# Designing a minibinder against an ABC transporter ATPase

A tyrosine, with its broad ring and hydrogen-bonding tip, stands among nonpolar and charged neighbors on one helix of the target, the ATPase component of an ABC-type multidrug transport system from Thermoprotei. All structures and binding effects here are calculated, and only experiments could confirm them.

Target: MDVIETEDLRKVYPNGVEALKGVSVRLSARVPCIIGRNGAGKTTLVRILSTQLRPTSGRARVLGLDVVADREALRRRICSIPQEARPMGVASPYEHVVMYLVARGWSMSEAKQAARRVLKDVGLGNFMDIATDELSGGMKRKVFLAMALAAQAELTFLDEPTAGLDPLSRLETWGAMRQLKSYILLTTHDMEEAQTLCEYLVLLDSGRVIAQGTLEELMRPLQGKVRVEGYGDISIGGMRISYMTPEEARGLISDGLKVTIRPVNLDDVFIINGIRPLSEDEGNGEA

Starting 91-residue binder: MIIVIRLDDEDDEELEEKLLRKIKKYLEKYGDDKDKVLKFMKFEFGEVSGSKDVIVILVSEDVDEESVKKDVEKLIEEIDDDNIKVEYKSD

Each step changes binder residues in the running best and is compared with it.

## Step 1: tyrosine at 16, glycine at 49

What happens with tyrosine in place of helix residue Glu16 and glycine in place of loop residue Ser49?

Result: The pair is predicted to be neutral and is not kept. Position 16 makes no lasting contact either way, and Gly49 only grazes target Arg75, Arg76 and Arg104.

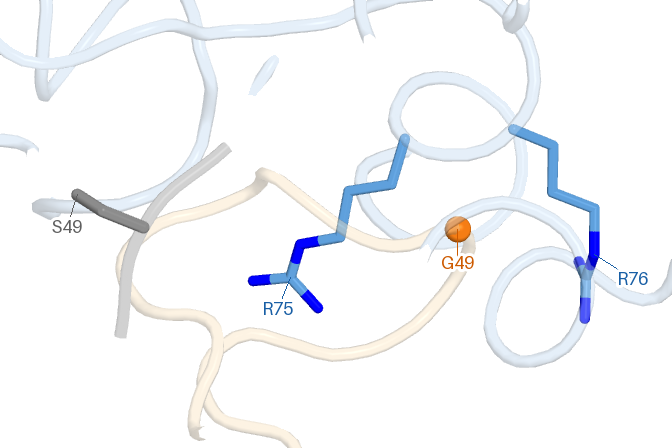
Glycine in place of Ser49 near target Arg75 and Arg76, with the old residue gray, the new orange and the target blue. Throughout, dashed lines are the polar contacts of just the one model drawn; a bond that most other predictions lack is treated as absent in the text.

## Step 2: lysine at 2, tyrosine at 45, serine at 91

How does the binder fare with lysine in place of Ile2, tyrosine in place of Phe45 and serine in place of Asp91?

Result: Predicted affinity falls sharply, and the changes are dropped. No reliable pose emerges, so the cause is uncertain. Ile2 normally rests on target Met99, Val102 and Met108, a greasy patch that may suit lysine's charge poorly.

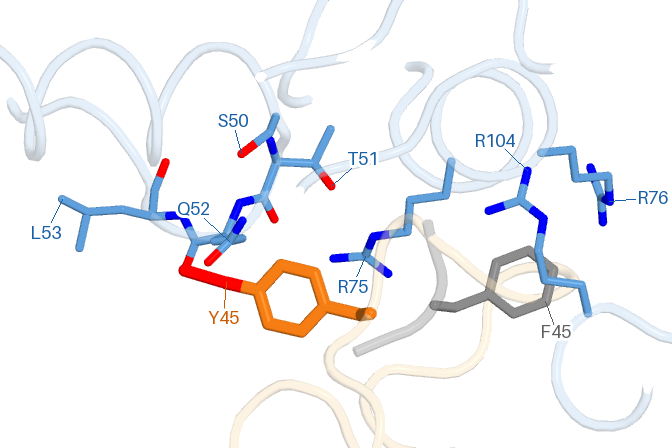
Tyrosine in place of Phe45, with target Gln52, Arg75 and Arg76.

## Step 3: glycine at 49, glutamine at 51, glycine at 52

What follows from glycine in place of Ser49, glutamine in place of Ser51 and glycine in place of Lys52?

Result: The modelled interaction gets stronger, and this becomes the running best. None of the old loop residues held the target steadily. Now Gln51 packs against and hydrogen-bonds to target Glu72, while binder Val48 and Val54 reach target Ala103. Glutamine's longer reach may help, though the glycines could also reshape the loop.

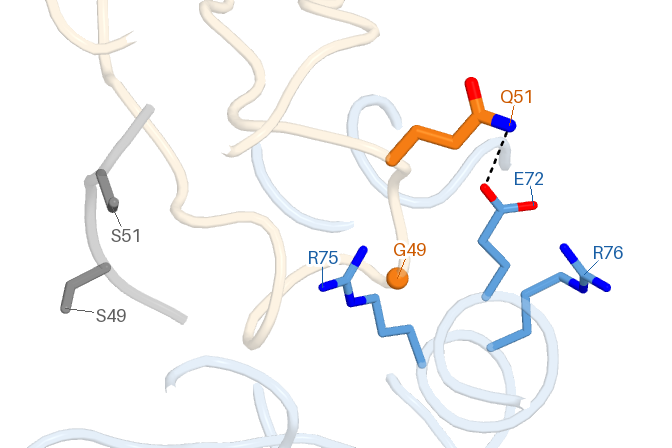
Glycine in place of Ser49 and glutamine in place of Ser51, with target Glu72, Arg75 and Arg76.

## Step 4: aspartate at 45, leucines at 46 and 47

What about aspartate in place of Phe45, leucine in place of Gly46 and leucine in place of Glu47, all in the same loop?

Result: The calculation disfavors the set, which is discarded. Asp45 forms a salt bridge with target Arg75, and the leucines pack around target Ile81 and Pro82. However, position 45 leaves target Gln52, position 47 loses its backbone hydrogen bond to target Arg104, and binder Val48 leaves target Tyr100. These losses may outweigh the gains.

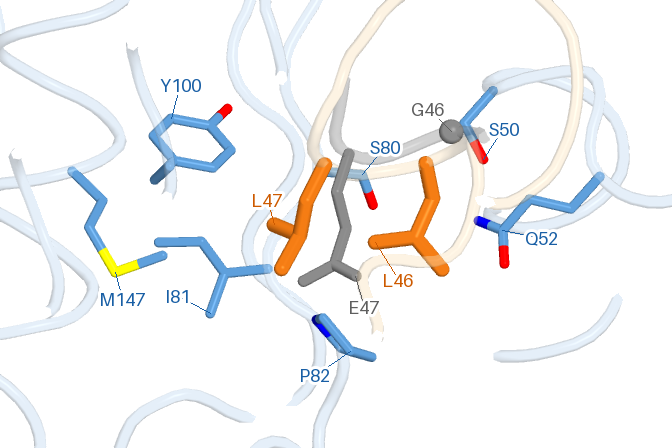
Leucines in place of Gly46 and Glu47, with target Ser80, Ile81, Pro82 and Tyr100.

## Step 5: threonine at 43, arginine at 44

How does binding respond to threonine in place of Phe43 and arginine in place of Glu44?

Result: Predicted affinity falls, so neither stays. From the second strand, Phe43 covers target Met99, Tyr100 and Ala103, whereas the small threonine makes no stable contact. Position 44 only brushes target Gln52 in either form, making the missing ring the likelier cause.

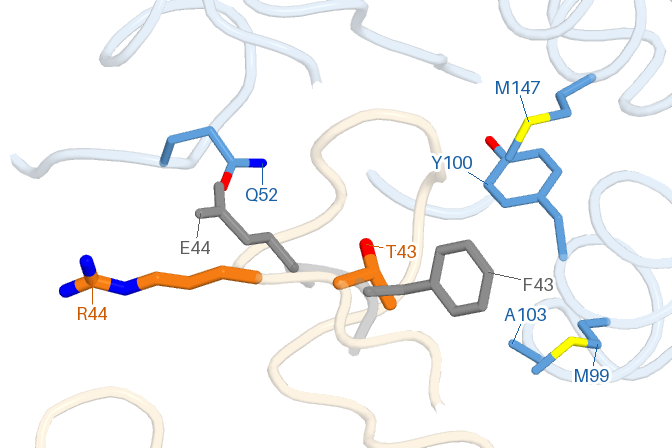
Threonine in place of Phe43 and arginine in place of Glu44, with target Gln52, Met99, Tyr100 and Ala103.

## Step 6: glutamate at 6, leucine at 43

What comes of glutamate in place of Arg6 and leucine in place of Phe43?

Result: The pair is predicted to diminish binding and is set aside. Leu43 keeps target Tyr100 but misses Met99 and Ala103. On the first strand, Glu6 cannot donate the hydrogen bond that arginine gives to the backbone of target Ala103. Either loss could matter.

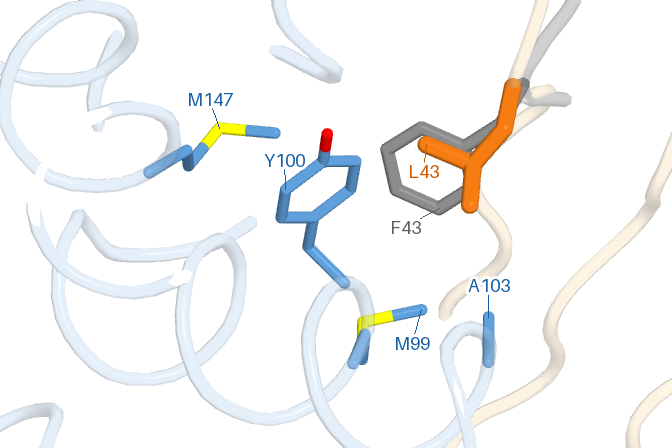
Leucine in place of Phe43, with target Met99, Tyr100, Ala103 and Met147.

## Step 7: methionine at 48, leucine at 50

What does the loop do with methionine in place of Val48 and leucine in place of Gly50?

Result: Predicted affinity rises, giving a new running best. Val48 lay on target Tyr100, Ala103 and Arg104, and Leu50 takes over that surface, replacing glycine's backbone bond to target Arg75. The longer, flexible Met48 reaches target Cys79, Phe144 and Met147, while its backbone hydrogen-bonds to target Ser80, Tyr100 and Arg104. Together they appear to fill this nonpolar pocket more completely.

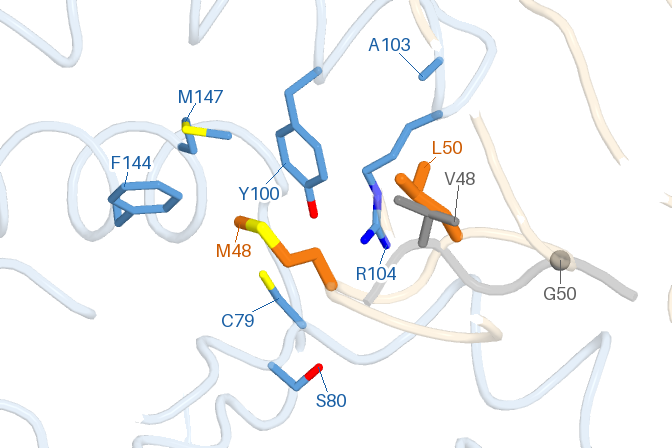
Methionine in place of Val48 and leucine in place of Gly50, with target Cys79, Tyr100, Ala103, Phe144 and Met147.

## Step 8: valine at 2, methionine at 27, asparagine at 34

What is the effect of valine in place of Ile2, methionine in place of Leu27 and asparagine in place of Lys34?

Result: Modelled binding is essentially unchanged, and the running best stands. The shorter Val2 gives up target Val98 and Met99 but retains Val102 and Met108, which seems sufficient. Positions 27 and 34 do not engage the target.

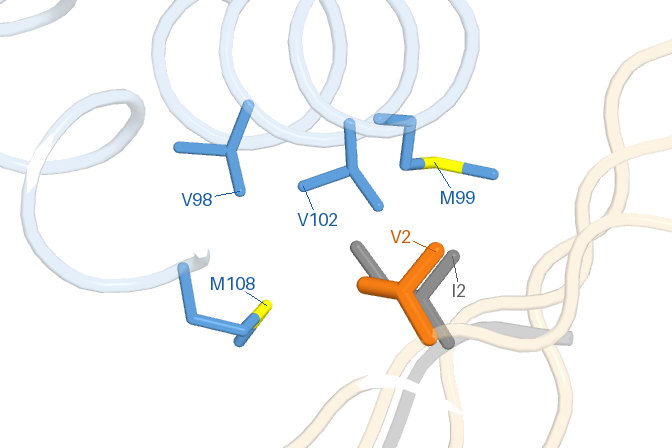
Valine in place of Ile2, with target Val98, Met99, Val102 and Met108.

## Step 9: aspartate at 6, tryptophan at 47

Where do aspartate in place of Arg6 and tryptophan in place of Glu47 lead?

Result: The modelled interaction gets much weaker, and both are dropped. Asp6 loses the bond to target Ala103. Trp47 extends beyond target Pro82 to Ala85 and Phe144, but binder Met48 leaves Phe144 and binder Leu50 leaves target Tyr100. The bulky ring may displace its neighbors.

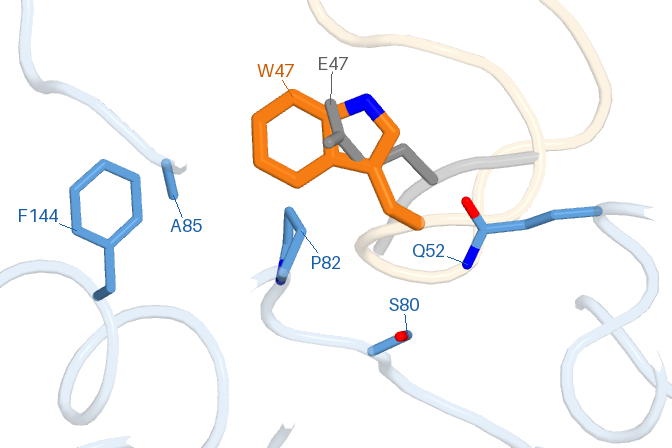
Tryptophan in place of Glu47, with target Pro82, Ala85 and Phe144.

## Step 10: valine at 47, arginine at 49

How do valine in place of Glu47 and arginine in place of Gly49 affect the interface?

Result: They are predicted to be strongly deleterious and are not kept. Val47 no longer packs against target Pro82, Arg49 finds no steady partner, and binder Met48 loses backbone bonds to target Ser80 and Arg104. Glycine's small size and flexibility may help seat the loop.

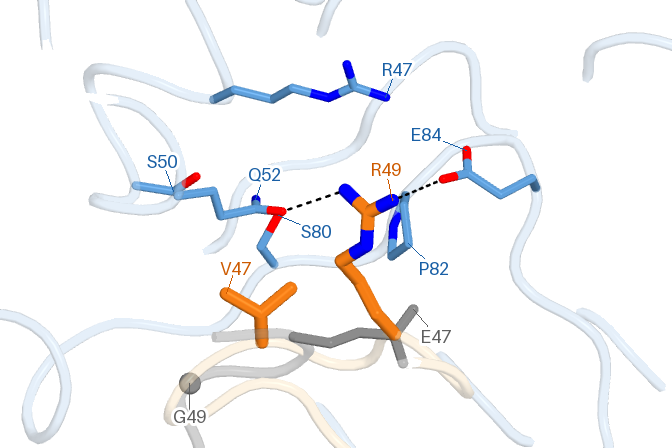
Valine in place of Glu47 and arginine in place of Gly49, with target Gln52, Ser80 and Pro82.

## Step 11: glutamate at 9, aspartate at 34

What should we expect from glutamate in place of Asp9 and aspartate in place of Lys34?

Result: Predicted affinity holds about level, and the running best remains. Neither loop position has a lasting target contact before or after, which probably explains why even a charge reversal matters little.

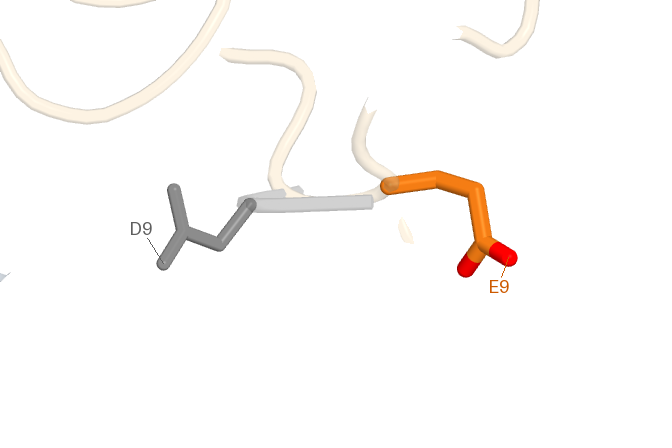
Glutamate in place of Asp9, with no target residue near enough to draw.

## Step 12: glutamine at 48, isoleucine at 50, phenylalanine at 58

What happens with glutamine in place of Met48, isoleucine in place of Leu50 and phenylalanine in place of Leu58?

Result: The calculation heavily disfavors the trio, so it is discarded. Ile50 keeps leucine's partners, while Phe58, on the third strand, retains target Met99 but loses Glu95. Polar Gln48 preserves most backbone bonds yet abandons target Cys79, Phe144 and Met147, suggesting that nonpolar packing matters here.

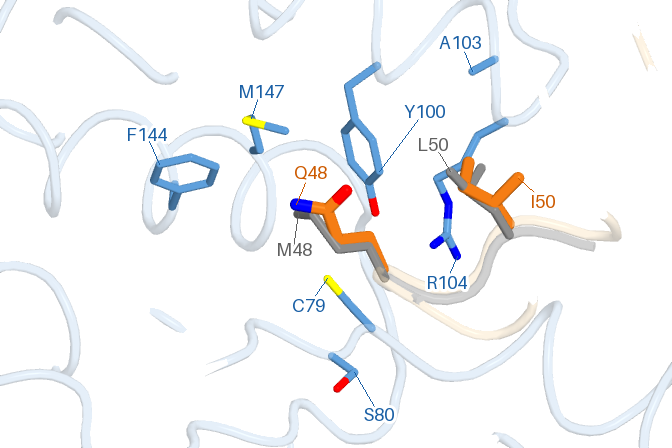
Glutamine in place of Met48 and isoleucine in place of Leu50, with target Cys79, Tyr100, Phe144 and Met147.

## Step 13: phenylalanines at 56 and 91

How does the binder respond to phenylalanine in place of both Val56 and Asp91?

Result: Predicted affinity falls steeply, and neither is retained. Phe56, on the third strand, adds target Ala103 to its Met99 contact. Terminal Phe91 trades a salt bridge with target Lys112 for packing on Glu95 and Val98. Meanwhile binder Ile2 leaves target Val98 and Val102, so the rings may crowd the sheet out of position.

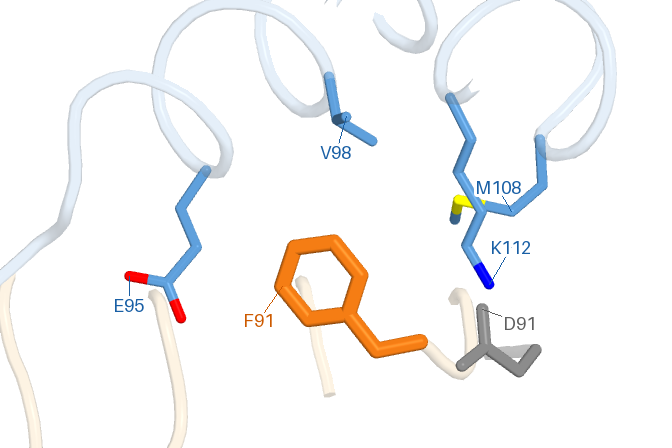
Phenylalanine in place of Asp91, with target Glu95, Val98, Met108 and Lys112.

## Step 14: tyrosine at 2, methionine at 47

What results from tyrosine in place of Ile2 and methionine in place of Glu47?

Result: The modelled interaction weakens, and the pair is dropped. The larger Tyr2 loses target Val102. Met47 adds packing on target Gln52 and a backbone bond to Ser80, but binder Met48 loses a bond to that serine. Either change could disturb the fit.

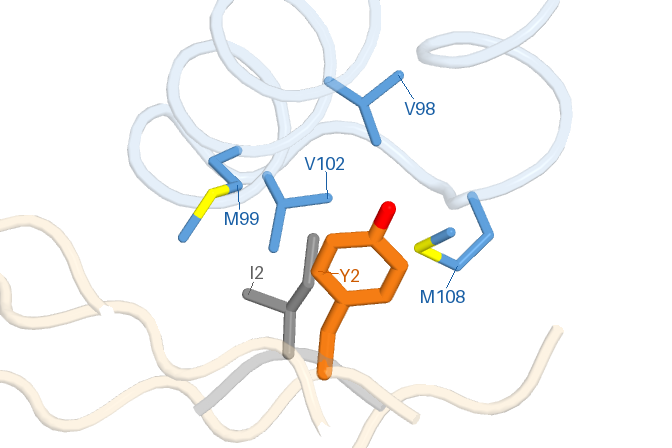
Tyrosine in place of Ile2, with target Val98, Met99, Val102 and Met108.

## The final design

The best design comes from step 7 and carries Met48, Gly49, Leu50, Gln51 and Gly52. It is predicted to bind far more strongly than the start, with a confidently modelled interface.

Final sequence: MIIVIRLDDEDDEELEEKLLRKIKKYLEKYGDDKDKVLKFMKFEFGEMGLQGDVIVILVSEDVDEESVKKDVEKLIEEIDDDNIKVEYKSD

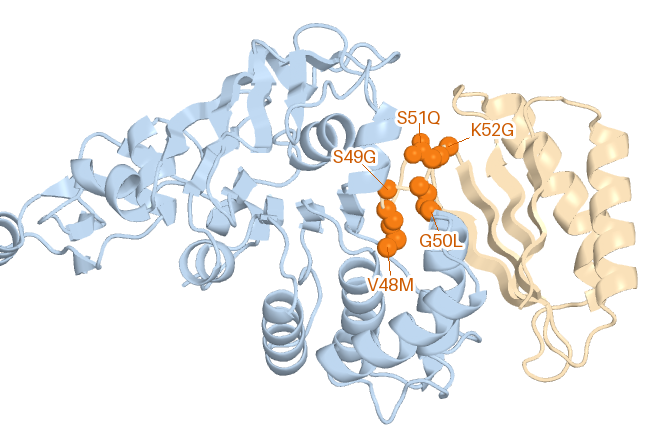
The final complex, with the target pale blue, the binder pale orange and the changed side chains as orange spheres.

## What this target wants

The predictions favor nonpolar packing around target Tyr100: an aromatic ring at binder position 43, a long, flexible methionine at 48 reaching target Phe144 and Met147, and leucine at 50. In the same binder loop, they favor glutamate at 47, glycine at 49 and glutamine at 51 for hydrogen bonding near target Glu72.

On the binder's sheet, they favor isoleucine or valine at 2, with Val56 and Leu58 against target Met99. Arg6 bonds to the target backbone, while binder Lys39 and Asp91 pair with target Glu95 and Lys112.

Designs with an acid at 6, a smaller residue at 43, a polar one at 48 or added rings at 2, 47, 56, 58 or 91 are disfavored, although each of these changes came with others. Avoid adding contacts at the expense of those already well placed.